The target was the transcription factor Pcc1 from Candidatus Bathyarchaeota, possibly just one domain of it: MRKKFLVDAKVSMDIGSKIKAEKIVEALRLEAKSMSTLRFKVLLRRKGRKILIIFKSSDLSALRSSINSFCRWVNMLRNVLDTLG

The starting design was a minibinder of 92 residues: HLSKEEAIRAAEEVKILAEALAPGLLKAMKEDQEATVIEDEVEGATGILKFEMPNGMPIVIMFTAYPEEEAEEVMEEEELTEEDLAVLKLLN

Here is the predicted structure of the unmutated complex.
Amino acid sequence: MRKKFLVDAKVSMDIGSKIKAEKIVEALRLEAKSMSTLRFKVLLRRKGRKILIIFKSSDLSALRSSINSFCRWVNMLRNVLDTLG
Amino acid sequence: HLSKEEAIRAAEEVKILAEALAPGLLKAMKEDQEATVIEDEVEGATGILKFEMPNGMPIVIMFTAYPEEEAEEVMEEEELTEEDLAVLKLLN
Repeated sequence: MRKKFLVDAKVSMDIGSKIKAEKIVEALRLEAKSMSTLRFKVLLRRKGRKILIIFKSSDLSALRSSINSFCRWVNMLRNVLDTLG
Repeated sequence: HLSKEEAIRAAEEVKILAEALAPGLLKAMKEDQEATVIEDEVEGATGILKFEMPNGMPIVIMFTAYPEEEAEEVMEEEELTEEDLAVLKLLN
């Protein structure tokens, strides 16, 4: 009989600026909410200039894809914010 | 309730899952993000991966696989846990 498993993943990133971290979290809040389902939870949190993304999932492929996407989105948003000054 | 043999098998299965997840994450971060791998460590069912993005942004990924029977129910908590704070400290 196949057993079910859960992965708890935490992705932390140091944005280097509290203001930029705040803007990034706000920009991604809807995406994190819309991605959460019964089998896949995403929570977005901030402490100072650092962002923490918390994933809970039983689907490894979706987990890997989502971690990669959020890292790419945060990195892109920080680059944009750095350009704007 | 798990028997001792069922618990041993479940522990082996979650270790396999953790060992499978780490290579995929390492590949994605290196190939898709051009991240530099600073540290990668998988022990048992837990992995810790540290990266630096081209723009200098440090990233730490910590993951743990466990049988669903041992999972805590997910709640909408607003406050950071002690584990959350520990992962944030790994960025330094």

The site spanned a sheet edge and a helix of the target. The binder's third strand paired with the target strand running from Leu6 to Asp14. Its first helix lay against target Phe5 and the helical face around Ile67, Asn68 and Cys71, while its third helix and the preceding loop covered a basic patch formed by target Lys10, Arg45, Lys47 and Lys50. Binding was never measured: all structures and outcomes here were computed by prediction.

The starting design served as the first lead. Mutating its glutamine 33 to valine was predicted to weaken binding. Gln33, in the first helix, had hydrogen-bonded to target Asn68, including its backbone, and rested against Arg72. Valine is shorter and has no polar group, and it only grazed Asn68. Binder Leu25 and Met29 also lost contacts, so the amide may have helped seat the whole helix.

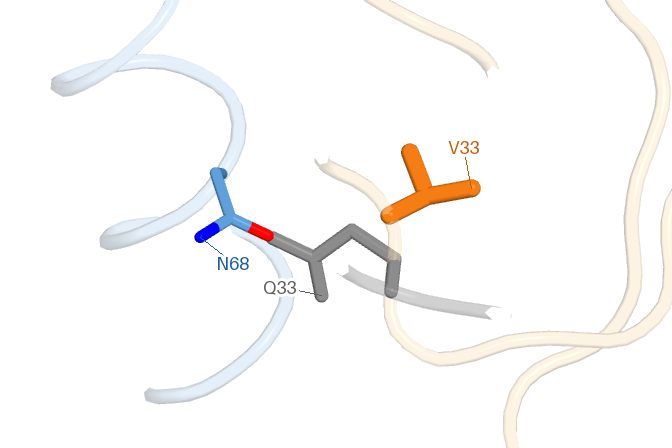
Glutamine 33 to valine near target Asn68, with the old binder laid onto the new pose, the old side chain gray, the new one orange and target residues blue. Each close-up shows one of several predicted models, with close polar atoms joined by dashes; the text goes by what most predictions agree on, which may be fewer bonds.

With isoleucine 61 changed to aspartate, binding was expected to be far poorer. Ile61, in the pairing strand, had packed against target Val11. The mutant could not be placed on the target with any confidence, so its contacts were unknown. Burying a charge in a nonpolar seam was the likely problem.

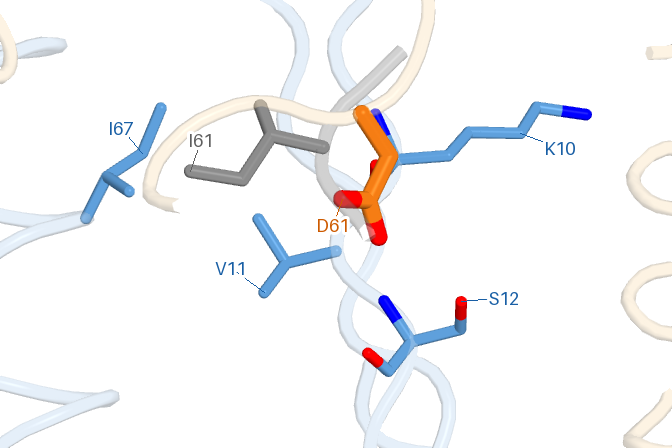
Isoleucine 61 to aspartate, laid onto the earlier pose, with target Lys10, Val11, Ser12 and Ile67.

Against the current lead, the methionine 57 to glutamine mutant ranked lower for predicted binding. Met57, at the start of the pairing strand, had lain among target Met13, Val74, Asn75 and Arg78. Glutamine made a hydrogen bond to Arg78 but left the others, and that bond apparently did not repay the lost nonpolar packing.

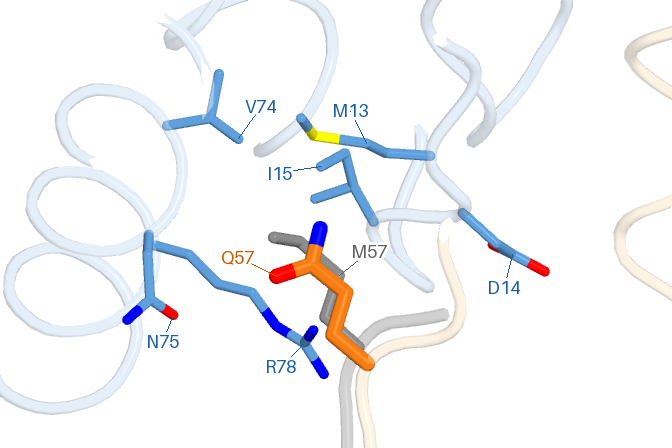
Methionine 57 to glutamine among target Met13, Val74, Asn75 and Arg78.

Leucine 85 to glutamine came next, and modelled binding was essentially unaffected. Leu85, in the third helix, had leaned on target Lys47, which glutamine scarcely reached. That contact seemed to contribute little, and the lead was unchanged.

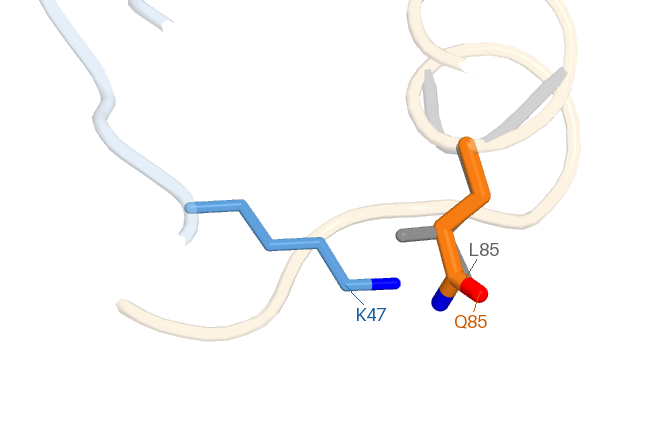
Leucine 85 to glutamine beside target Lys47.

Changing methionine 57 to phenylalanine left predicted binding about where it was, and the mutation was not kept. The ring retained target Met13, Val74 and Arg78, gave up Asn75, and reached Asp14 and Ile15. Taken with the glutamine mutant, this suggested that the pocket needed hydrophobic bulk but was flexible about its shape.

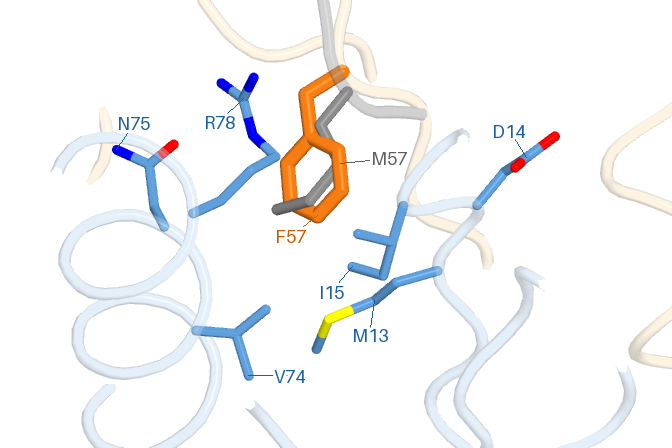
Methionine 57 to phenylalanine with target Met13, Asp14, Ile15, Val74 and Arg78.

With glutamate 79 replaced by isoleucine, binding was expected to be comparable, so the lead stood. This loop residue hydrogen-bonded to target Arg45 through its backbone both before and after. A main-chain bond can survive a complete change of side-chain chemistry, which probably explained the tolerance.

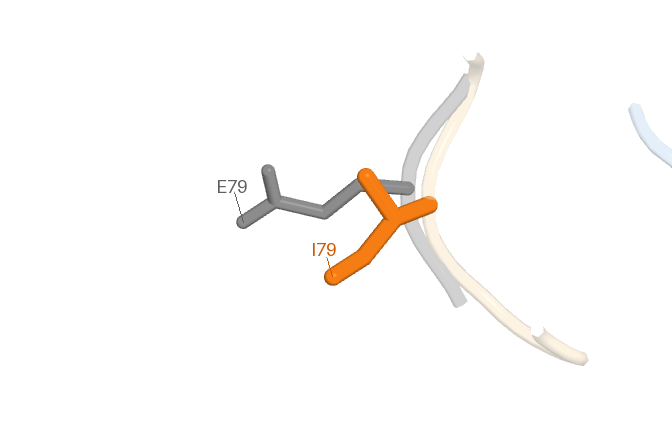
Glutamate 79 to isoleucine, with no target residue near enough to draw.

The leucine 25 to arginine mutant ranked far below the current lead for predicted binding. Leu25, in the first helix, had packed against target Arg64 and Ile67. Arginine found no stable contact, and binder Asp32 and Gln33 lost hydrogen bonds to target Asn68. A long cation probably suited neither the nonpolar Ile67 nor the positive Arg64.

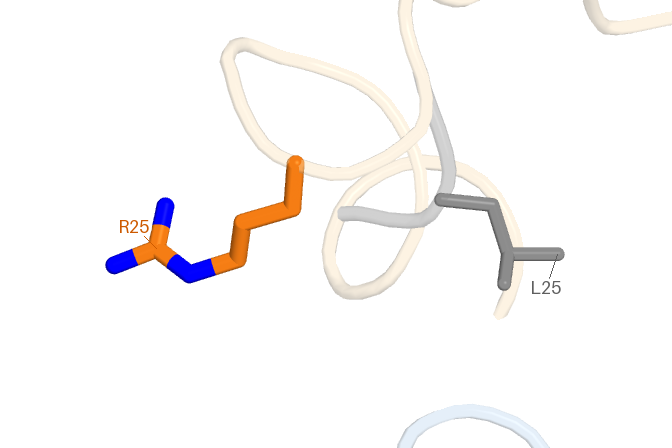
Leucine 25 to arginine, with the old binder laid onto the new pose and no target residue within drawing range.

Leucine 17 to isoleucine was then examined, and it enhanced predicted binding. Leu17, also in the first helix, had packed on target Phe5. Isoleucine kept that contact and added Leu60, while binder Asn92 gained a hydrogen bond to target Lys50. The two side chains are isomers, so the different branching plausibly fitted this hydrophobic patch better. This mutant became the current lead, and Ile17 was carried forward.

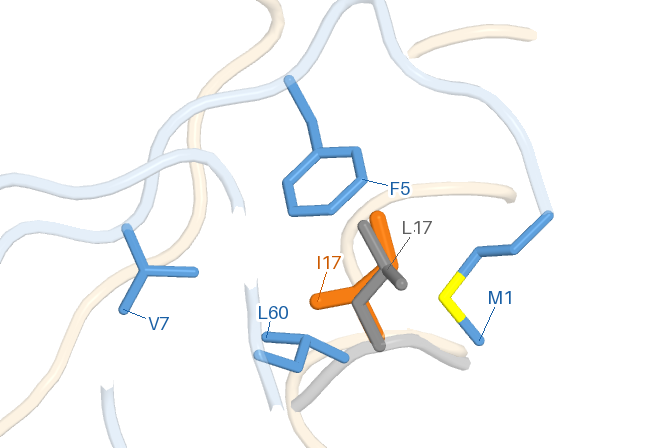
Leucine 17 to isoleucine with target Phe5, Val7 and Leu60.

Mutating methionine 29 to phenylalanine weakened binding in the model. Met29, in the first helix, had touched target Cys71, and phenylalanine reached Ile67 and Asn68 as well. The contacts therefore did not explain the loss, although a rigid ring may have fitted less comfortably between the helices than a flexible chain.

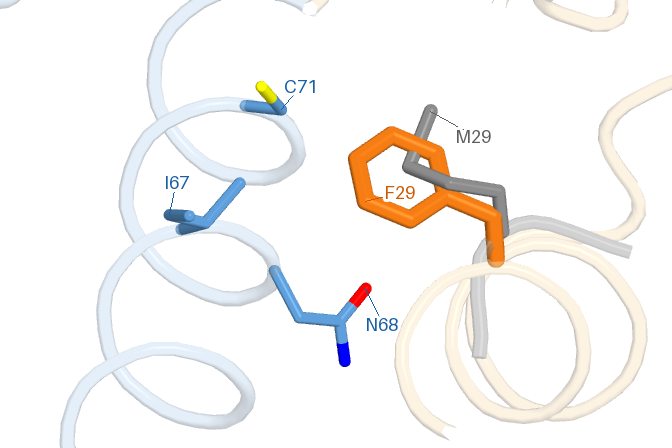
Methionine 29 to phenylalanine against target Ile67, Asn68 and Cys71.

If valine 87 became alanine, binding was likely to be much the same. In the third helix, both residues packed on target Lys10 and made a backbone hydrogen bond to Ser12. The extra methyl groups of valine seemed dispensable, and the current lead remained.

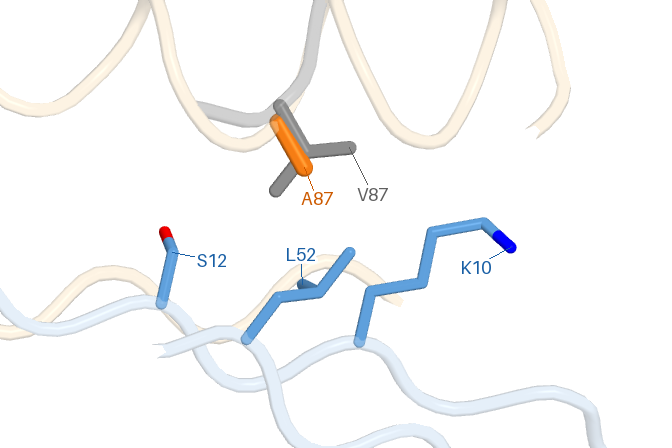
Valine 87 to alanine near target Lys10, Ser12 and Leu52.

Compared with the current lead, the leucine 88 to proline mutant was predicted to bind less well. Leu88 had packed on target Lys47 and Lys50, with a backbone hydrogen bond to the latter. Proline merely brushed Lys10, and the binder shifted on the target, parting Ile17 from target Leu60 and Leu25 from target Ile67. Proline lacks a backbone NH and may have distorted the third helix, besides removing the leucine's packing.

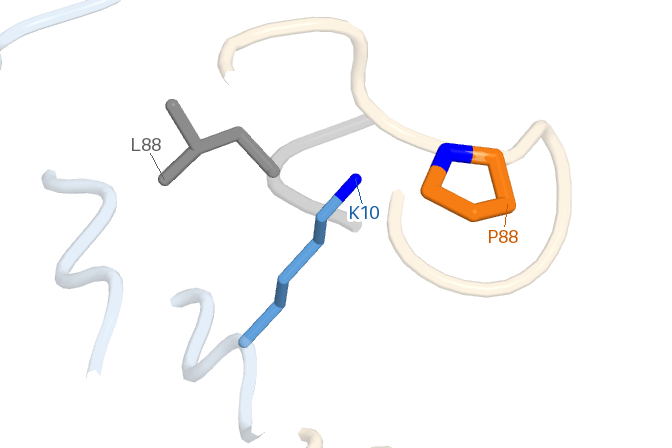
Leucine 88 to proline near target Lys10, with the old binder laid onto the new pose.

Threonine 64 to histidine had no clear effect on computed binding and was not adopted. Both residues paired with target Asp8 backbone to backbone. As at position 79, the bond did not involve the side chain, which presumably left room for substitution.

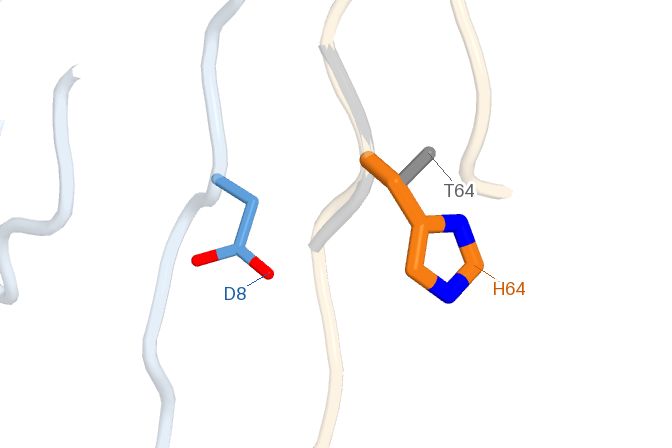
Threonine 64 to histidine opposite target Asp8.

The predicted effect of alanine 65 to valine was to weaken binding. Ala65, in the pairing strand, had only skimmed target Leu6 and Val7. Valine packed on target Phe5, as did more of the first helix, but that helix lost contacts with Leu60, Ile67 and Asn68. The added bulk may have nudged it out of a better position.

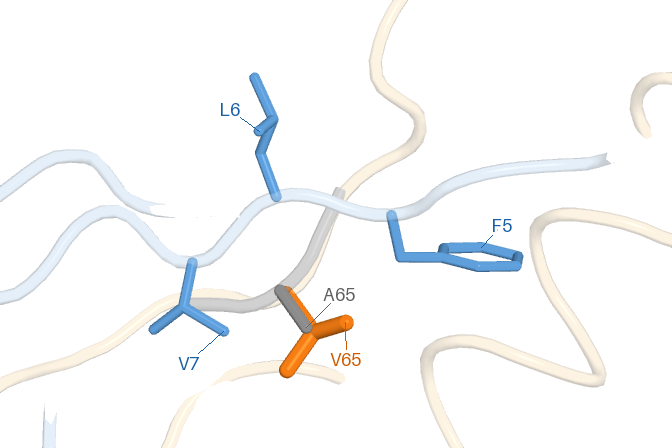
Alanine 65 to valine with target Phe5, Leu6 and Val7.

With leucine 80 changed to glutamate, binding was expected to be better. Leu80, in the loop before the third helix, had rested against target Arg45 and Lys47. Glutamate traded that packing for a salt bridge with Lys47. Contacts came and went elsewhere too, but the simplest reading was that an acid complemented this basic surface better. This mutant, carrying Ile17 and Glu80, became the current lead.

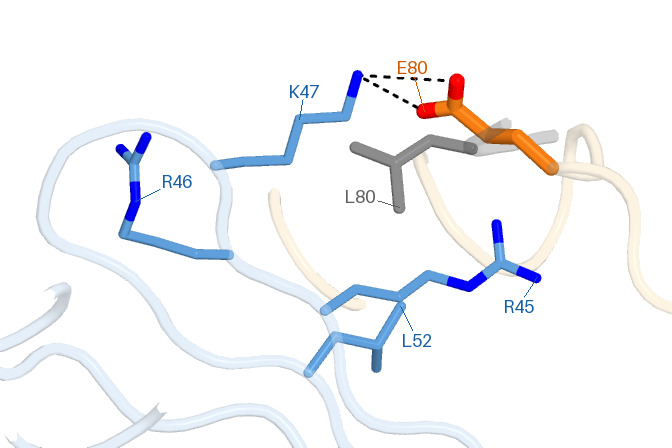
Leucine 80 to glutamate near target Arg45, Arg46, Lys47 and Leu52.

Set against the new lead, the leucine 91 to phenylalanine mutant ranked lower for predicted binding. Leu91, at the end of the third helix, had nestled among target Ser12, Met13, Asp14 and Lys50. Phenylalanine held no lasting contact, and binder Val60 and Val87 each lost a hydrogen bond to target Ser12. The ring was probably too large for this niche.

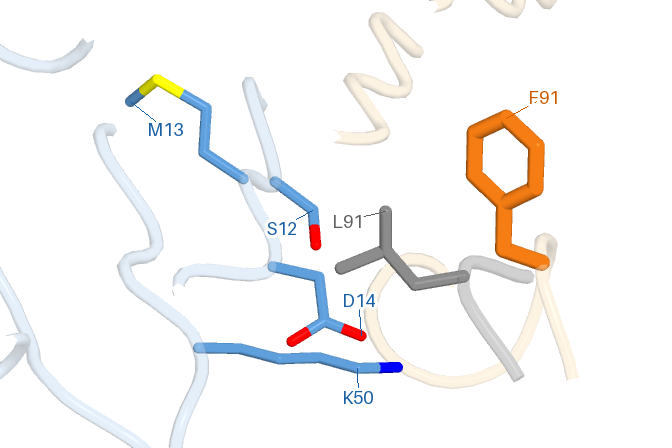
Leucine 91 to phenylalanine with target Ser12, Met13, Asp14 and Lys50.

Leucine 88 to proline was examined again, now alongside Glu80, and predicted binding was diminished. The leucine's contacts with target Lys47 and Lys50 vanished, and proline made no persistent ones in their place. The acid at position 80 evidently did not make up for the disturbance to this helix.

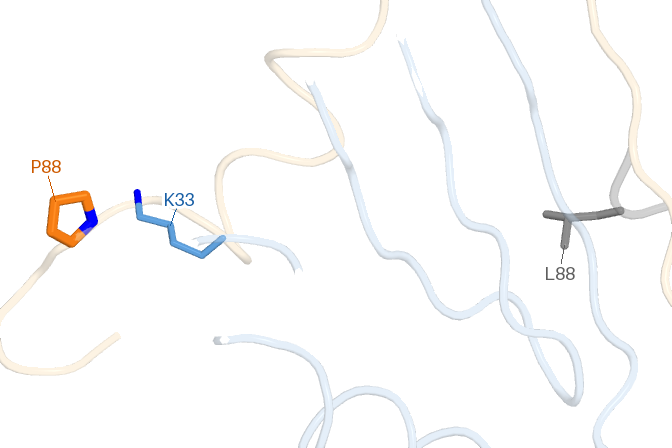
Leucine 88 to proline near target Lys33, with the old binder laid onto the new pose.

Mutating methionine 75 to leucine left modelled binding roughly as it was, and the lead stayed. Met75, in the binder's second helix, had spread over target Leu6, Arg39, Phe40, Lys41 and Lys56. Leucine kept only Leu6 and Lys41, suggesting that the other contacts added little.

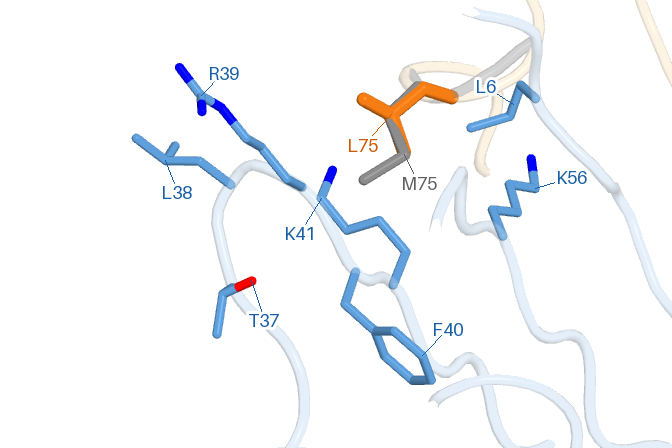
Methionine 75 to leucine with target Leu6, Arg39, Phe40, Lys41 and Lys56.

With asparagine 92 changed to glutamine, binding was likely to be comparable, and asparagine was retained. In the current lead this C-terminal residue only just met target Lys50, and glutamine was similarly marginal at Asp14. Neither amide appeared to do much there.

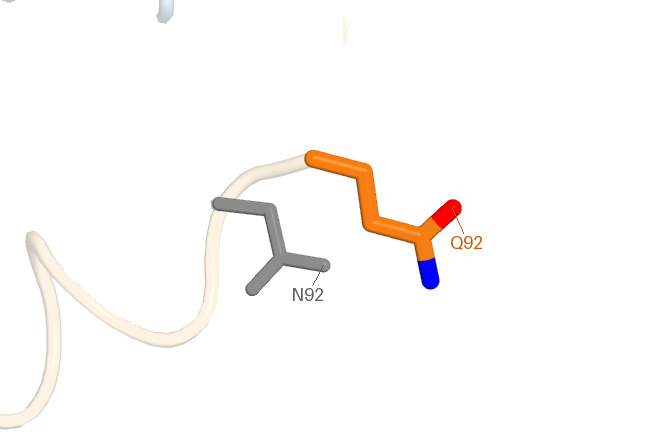
Asparagine 92 to glutamine, with no target residue close enough to show.

The leucine 25 to aspartate mutant ranked far lower than the current lead for predicted binding. The packing on target Arg64 and Ile67 disappeared, and aspartate found no dependable partner, even though its charge was opposite to that of Arg64. Binder Ile17 also left target Phe5, and Asp32 left target Asn68. Since both charges had fared badly here, loss of the hydrophobic side chain was the likeliest common cause.

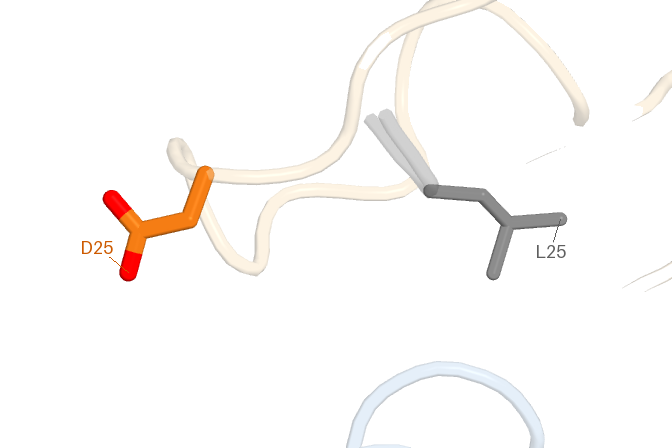
Leucine 25 to aspartate, with the old binder laid onto the new pose and no target residue near enough to appear.

The best design overall thus carried leucine 17 to isoleucine and leucine 80 to glutamate. It ranked far above the start for predicted binding, with a confidently modelled interface.

Its sequence was: HLSKEEAIRAAEEVKIIAEALAPGLLKAMKEDQEATVIEDEVEGATGILKFEMPNGMPIVIMFTAYPEEEAEEVMEEEEETEEDLAVLKLLN

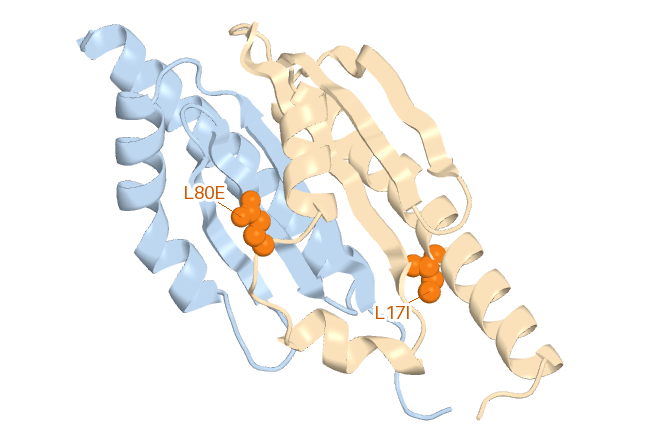
The final complex, with the target pale blue, the binder pale orange and the side chains that differ from the start as orange spheres.

For this target, the predictions favored a binder strand paired with the exposed sheet edge and backed by hydrophobic side chains: isoleucine at 61 against target Val11, and methionine or phenylalanine at 57 near target Met13 and Val74. In the first helix they favored isoleucine at 17 for target Phe5 and Leu60, leucine at 25 for Ile67, methionine at 29 for Cys71, and glutamine at 33 to hydrogen-bond with Asn68. Over the basic patch, the preference was for glutamate at 80 facing target Lys47, with leucines at 88 and 91 beside target Lys50.

Binder positions 64, 75, 79, 85, 87 and 92 each tolerated the substitution tried. The changes to avoid, by the same predictions, were charge at 25 or 61, a polar amide at 57, valine at 33, proline at 88, and extra bulk at 29, 65 or 91.